How does an antibody hold a surface where greasy side chains sit among charged ones? It has to cover the hydrophobic groups while leaving each nearby charge either a partner or access to water. That is the problem posed by this largely helical site on a type II toxin-antitoxin system RelE/ParE family toxin from Niveispirillum.

The target sequence, which may be one domain of the protein, is: MPLVEFSQQADRDLIIIWRFIADNNKAAADALVRKLGKSARLYAQNPAMGRLSPQLGADIRCFPLGRYLIFYRPQPDGILVIRILHAARDIDAEFPHD

The binder is an antibody Fv that starts as: VH: QVQLQQSGAELSKPGASVKMSCKASGYTFTSNLMHWIKQRPGQGLEWIGYIEPGFGKTEYNQNFKDKATLTADKSSSTAYMELSSLTSEDSAVYYCARDNYGLDYWGQGTTLTVSS VL: DIQLTQSPSSLAVSAGDNVTMSCKSSQSLLLELLRKNLLAWYQQKPGQSPKLLIYWASNRYSGVPDRFTGSGSGTDFTLTISRVQVEDLAIYYCHQDYSKATFGGGTKLEIK

Structure prediction before any mutation:
Amino acid sequence: MPLVEFSQQADRDLIIIWRFIADNNKAAADALVRKLGKSARLYAQNPAMGRLSPQLGADIRCFPLGRYLIFYRPQPDGILVIRILHAARDIDAEFPHD
Amino acid sequence: QVQLQQSGAELSKPGASVKMSCKASGYTFTSNLMHWIKQRPGQGLEWIGYIEPGFGKTEYNQNFKDKATLTADKSSSTAYMELSSLTSEDSAVYYCARDNYGLDYWGQGTTLTVSS
Amino acid sequence: DIQLTQSPSSLAVSAGDNVTMSCKSSQSLLLELLRKNLLAWYQQKPGQSPKLLIYWASNRYSGVPDRFTGSGSGTDFTLTISRVQVEDLAIYYCHQDYSKATFGGGTKLEIK
């Protein structure tokens, strides 16, 4: 199976999202995490499927999941998820530059 | 460098309201939740709530739902907390803290004194 | 509501000693889907704001000396300070953000 890895920042993004939903509906929060895992595994099988986001970094791609965008870098054996951001946000302002 | 600069000490009377501020710098204000924490003299830390500054969404400790109101101004990168119907039990130091990997940066605290 | 119980409430040790303090949660803090324990440790020196020491139960925050070690999972967590130094005089708090954040009551560390 191709590997799906999460950066420390992506883990943090997901914990915040999960916690915010889970305070009112834990089952919905858990379901979102599971759906993200399933989608990330599909993109790990074909990392070129995601939309290029070169303004955020040369090899950064993204895919949607509900109200969120999942940003990743292709890896030799899968993908590295680097950020998970709400689609209605100003992505440039929320994305770390360094 | 990340900094959270809180407004100055407040002296208020019972029944009044007070609004204190927490100005963020050195990071993108809308990227992180902002928490507020109460500490009475000689006492432990008590979580008040947080605000997500991008959309203004809040979550509160049940004990503070009728006491505290959290807001944020994106244009000035400033979070606010308003405390209403003040009593002597509200006399404390109030901290703002950025949520990242834990509460990694804290303001210097705002001391509120409520005296009759 | 998730209650965090810290023990002991205070202790006094000599410089150079190793110290262990406990934080027990009324329910599991393990987010199983991500395999993360949502518990942190803070140090508050007299007259200062709290400082983050440990996040996710065992990760040292940047700049925290390696003599501070967090461990545990689920409901039982431990902060260990090896070779305690005089500047470690503080109150130590655990904190959970699994559900509507709460703090423990604190453990006061004194140096003889």

Numbering is sequential along each chain. Binder residues carry the label VH or VL, and unlabelled residues belong to the target. All structures and binding effects here are computed, not measured. Each variant is made from, and compared with, the best design so far, called the template.

What does VL Y55T do? This framework tyrosine donates or accepts a hydrogen bond with the target's helical Q8. The variant is predicted to bind far more weakly, and no reliable complex emerges. Threonine keeps a hydroxyl, but probably holds it too close to the backbone to reach Q8.

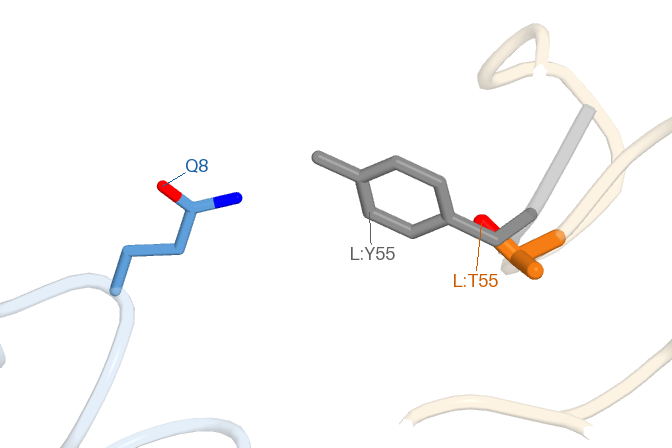
VL Y55T beside Q8, with the old side chain gray, the new one orange and target residues blue. Dashes in these pictures mark polar contacts in a single prediction; the text follows the consensus of the predictions, so the two can differ.

How does VL L33F/K100R fare? The leucine, in CDR-L1, rests on D30 and V33, while the lysine, in CDR-L3, grazes D23. Tighter binding is predicted, and this variant becomes the template. VL F33 packs against L14, W18 and V33, and VL R100 lies against D23, hydrogen bonding to both D23 and N24. Nearby, VL L34 gains contact with D11 and VL K36 loses contact with I15. An aromatic ring suits the hydrophobic patch, and arginine offers more hydrogen bond donors than lysine, but either mutation could account for the gain.

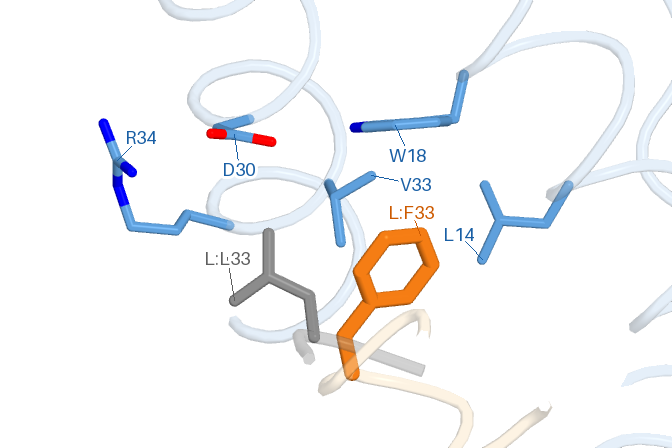
VL L33F with L14, W18, D30, V33 and R34.

What about VL W56D? This CDR-L2 tryptophan lies across Q8, D11, R12 and I15. Predicted binding is much weaker, with no dependable pose. Aspartate might seem a partner for R12, but it removes a broad packing surface and probably brings a negative charge near D11.

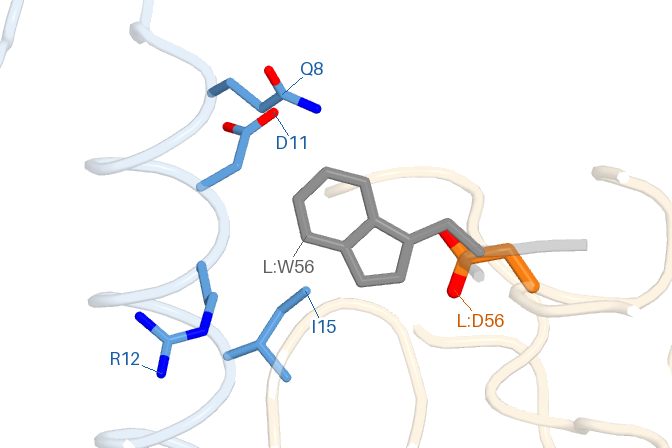
VL W56D with Q8, D11, R12 and I15.

What follows from VH S31V, in CDR-H1? In the template, the serine only brushes R12 and E94. The variant is predicted to bind more weakly. Valine packs on E94, while VH Y101 loses its hydrogen bond to the Q9 backbone. A branched hydrocarbon is probably a poorer neighbour for a carboxylate than serine, whose hydroxyl bonds to E94 in the starting design.

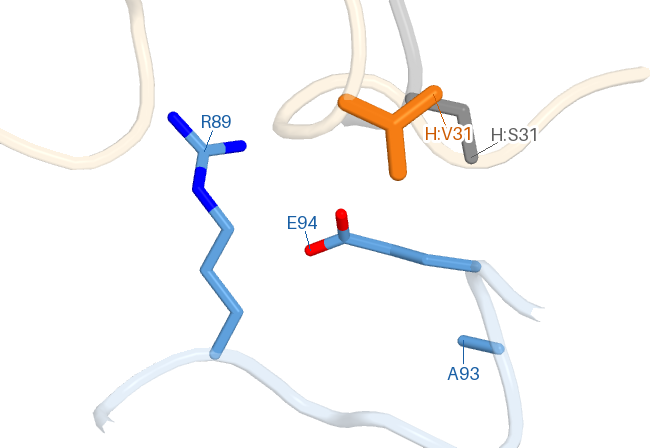
VH S31V with R89, A93 and E94.

How does VL Y55P compare with the template, whose tyrosine hydrogen bonds to Q8? It is predicted to bind far more weakly, and its placement on the target is uncertain. Proline has no hydroxyl and may also strain the backbone. Both substitutions here shorten the side chain, suggesting that tyrosine's reach matters.

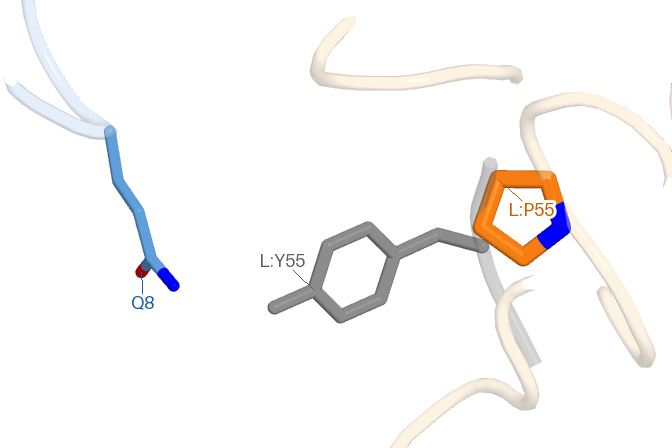
VL Y55P beside Q8.

What happens with VL L34F? This CDR-L1 leucine packs against D11, L14 and I15. The prediction is for much weaker binding. The ring touches L14, I15 and V33, and its neighbour VL F33 loses L14 and W18. Although VH L33 gains packing on I16 and VH N100 on R12, the overall result suggests that adjacent phenylalanines compete for the same hydrophobic patch.

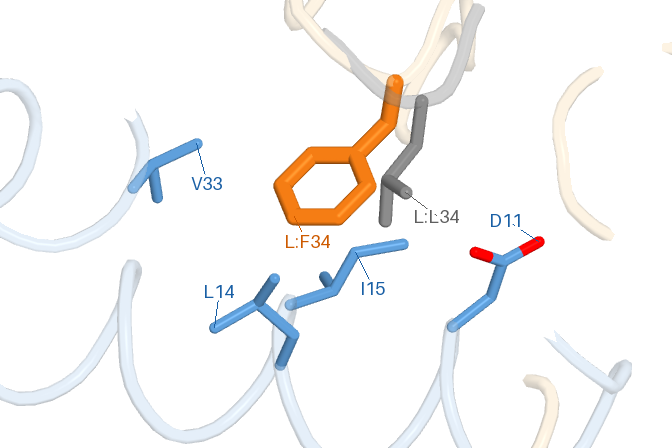
VL L34F with D11, L14, I15 and V33.

Where does VH Y50L/VL L38I lead? The CDR-H2 tyrosine makes only glancing contact with F20, and the CDR-L1 leucine packs on I15. This pair is predicted to bind far more weakly and yields no trustworthy pose. Isoleucine branches closer to the backbone than leucine, which could spoil the fit, while losing the tyrosine could unsettle the antibody's own packing. The two effects cannot be separated.

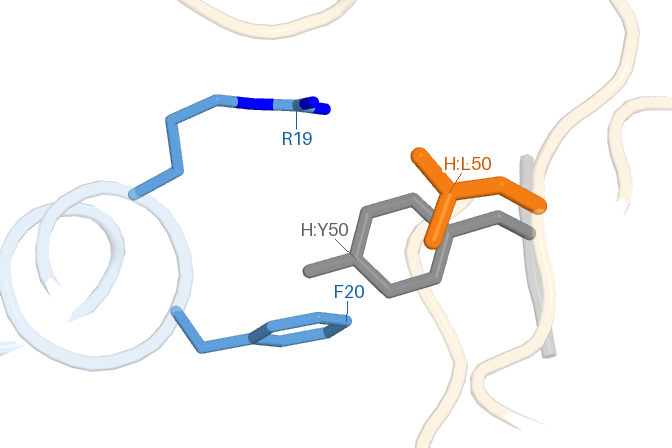
VH Y50L with R19 and F20.

What is the effect of VH T28R/VL L31S? The CDR-H1 threonine skims A93, and the CDR-L1 leucine covers I15 and W18. Binding is predicted to be much weaker, with no well-defined complex. Serine would leave hydrophobic surface uncovered, which is a plausible cause, though the bulky new arginine may also contribute.

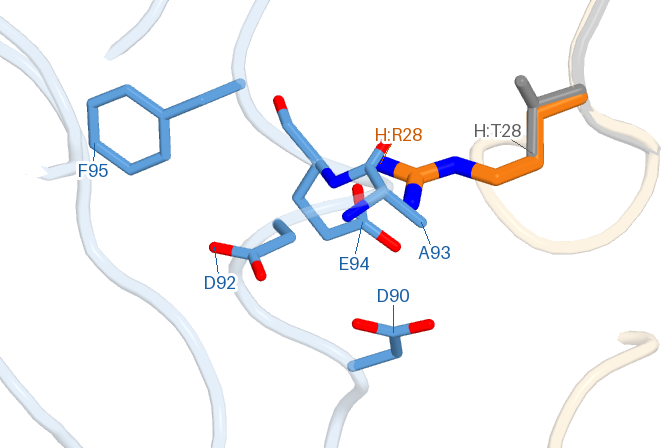
VH T28R, laid onto the template's pose, with D90, D92, A93, E94 and F95.

What does VL S99A change? This CDR-L3 serine makes only faint contact with D23. The variant is predicted to bind far more weakly, and no pose can be assigned with confidence. So light a contact does not explain so large a loss. The hydroxyl may support the loop's shape or form an intermittent bond to D23.

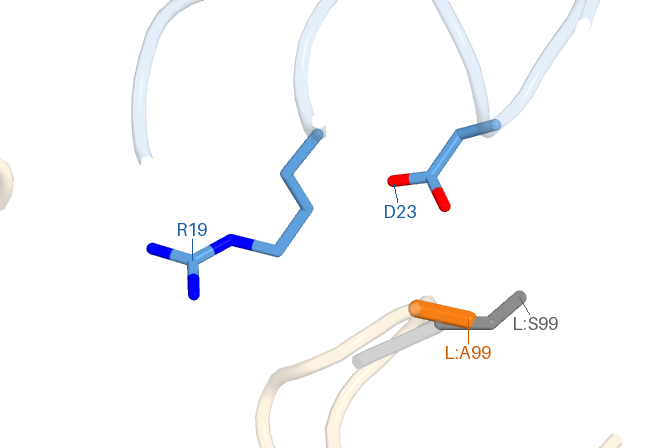
VL S99A, laid onto the template's pose, with R19 and D23.

How does VL F33W/N59F perform? The phenylalanine packs on L14, W18 and V33, while the CDR-L2 asparagine has no lasting contact with the target. Weaker binding is predicted. Tryptophan keeps the same partners, VL F59 stays clear of the target, and VL L34 loses L14. The larger ring may nudge its neighbour aside, although an indirect effect of VL N59F remains possible.

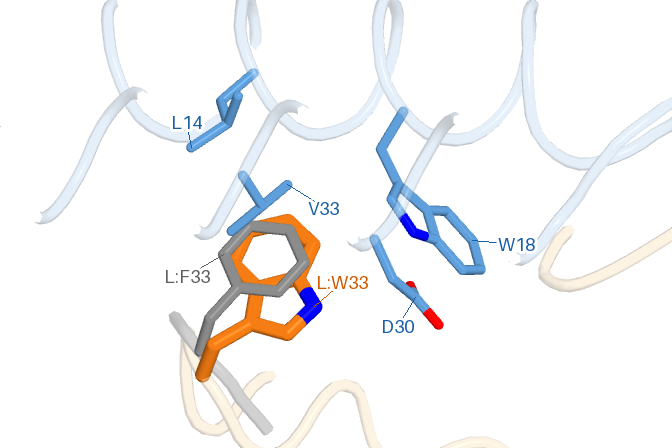
VL F33W with L14, W18, D30 and V33.

What comes of VL K36F? The lysine, in CDR-L1, forms a salt bridge with D11. This variant is predicted to bind much more weakly and has no reliable docking position. Phenylalanine cannot pair with a carboxylate, so the likely cost is an acidic group left without its partner at the interface.

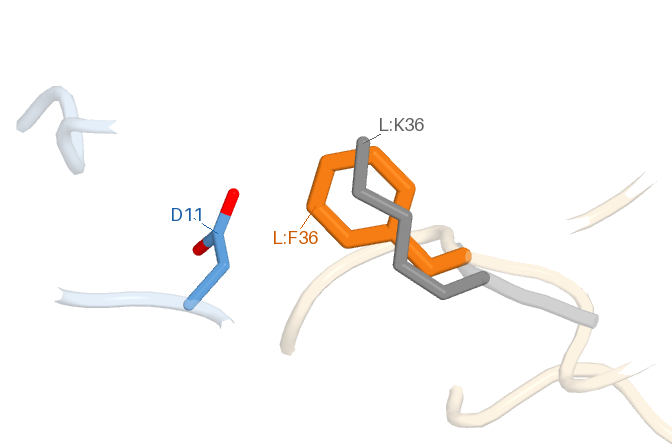
VL K36F beside D11.

And VL L38W, which replaces a leucine resting on I15? Far weaker binding is predicted, again without a credible pose. Tryptophan is also hydrophobic, but much larger. Since this mutation is made alone, it suggests that the space beside I15 demands a particular size and shape.

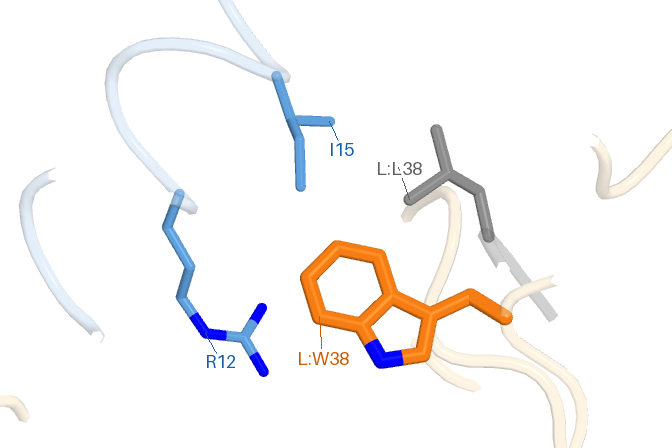
VL L38W with R12 and I15.

What does VH G54H do? This CDR-H2 glycine makes no consistent contact with the target. The variant is predicted to bind more tightly and becomes the template. Histidine hydrogen bonds to the backbone of A88 and packs against R89, both in a target loop. Its flat, polar ring probably helps by adding contacts where there was no side chain to displace.

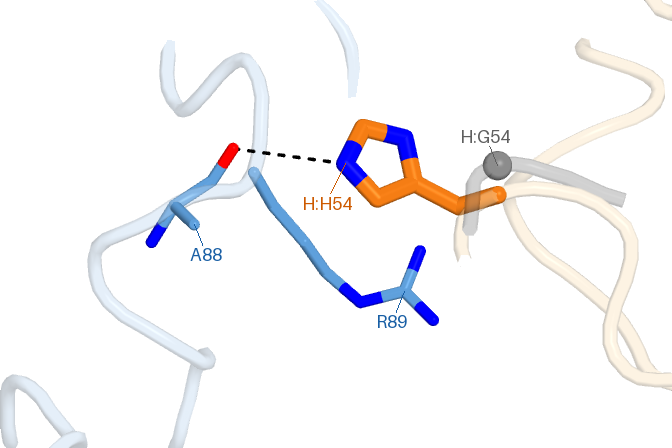
VH G54H with A88 and R89.

How about VH K57I/VL L38F? The CDR-H2 lysine packs on F20 and hydrogen bonds to its backbone, while the leucine sits against I15. Predicted binding is far weaker, and the pose is unresolved. Isoleucine has no amine to make that bond, and phenylalanine may crowd I15. Either could be responsible, though every variant that replaces VL L38 has fared poorly.

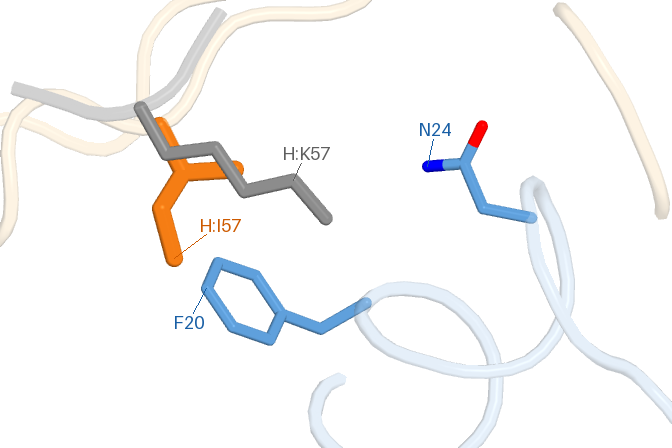
VH K57I, laid onto the template's pose, with F20 and N24.

What difference does VH D99E make? The aspartate, in CDR-H3, forms a salt bridge with R19. With glutamate the design is predicted to bind more tightly, and it takes over as the template. The salt bridge remains, and VH Y101 gains packing on Q9. The extra methylene may let the charges meet more comfortably, allowing the loop to settle against the helix.

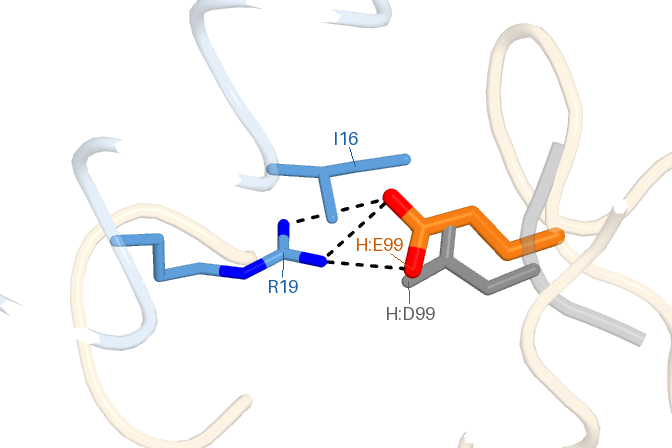
VH D99E with I16 and R19.

What happens with VH N100Y? This CDR-H3 asparagine hydrogen bonds to R12. The variant is predicted to bind about as tightly as the template, which is therefore retained. Tyrosine packs on R12 in place of the hydrogen bond, and VH Y101 loses its packing on Q9. The gains and losses appear to cancel.

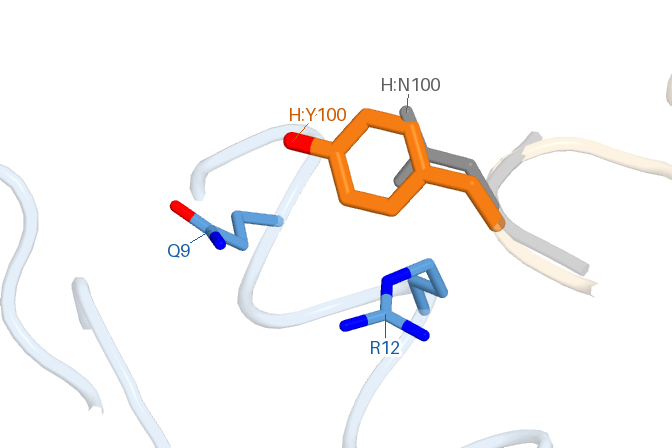
VH N100Y with Q9 and R12.

The best design overall carries VH G54H/D99E and VL L33F/K100R. It is predicted to bind far more tightly than the starting antibody, with a confidently modelled interface.

Its sequences are: VH: QVQLQQSGAELSKPGASVKMSCKASGYTFTSNLMHWIKQRPGQGLEWIGYIEPHFGKTEYNQNFKDKATLTADKSSSTAYMELSSLTSEDSAVYYCARENYGLDYWGQGTTLTVSS VL: DIQLTQSPSSLAVSAGDNVTMSCKSSQSLLLEFLRKNLLAWYQQKPGQSPKLLIYWASNRYSGVPDRFTGSGSGTDFTLTISRVQVEDLAIYYCHQDYSRATFGGGTKLEIK

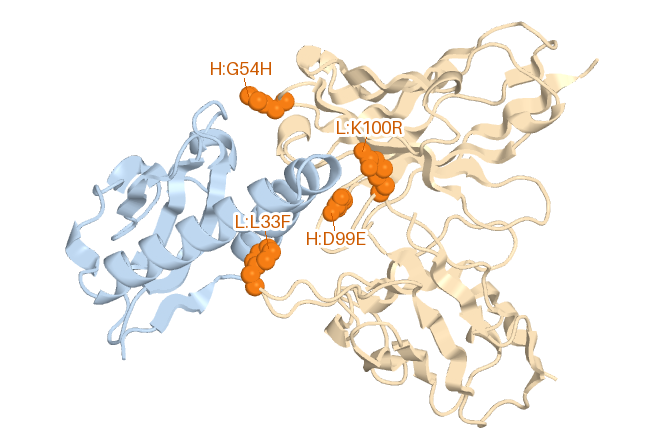
The final complex, with the target pale blue, the binder pale orange and side chains that differ from the start as orange spheres.

So what does this target want from a binder? The predictions favor a closely fitted hydrophobic cover over L14, I15, W18 and V33, supplied by leucines at VL 31, 34 and 38, phenylalanine at VL 33 and tyrosine at VL 98. Beside it, they favor the broad tryptophan at VL 56 and a tyrosine at VL 55 that reaches Q8. VH Y101 lies along Q8, Q9 and R12, while VH 100 accepts either asparagine or tyrosine.

Around that core, the predictions favor complementary polar partners: VL K36 for D11, VH E99 and VL D97 for R19, and VH E52 for R89. VH H54 and VH F55 add rings against the A88 and R89 loop, and VH K57 rests on F20. Small hydroxyl side chains suit VH 31 and VL 99, which bond to E94 and D23 in the final model, with VL R100 also against D23.

The changes to avoid, by these predictions, are enlarging the leucines at VL 34 and 38, shortening the aromatics at VL 55 and 56, and replacing the polar partners of acidic residues with hydrocarbon. The favored changes preserve existing charge pairs and add contact where there is room for it.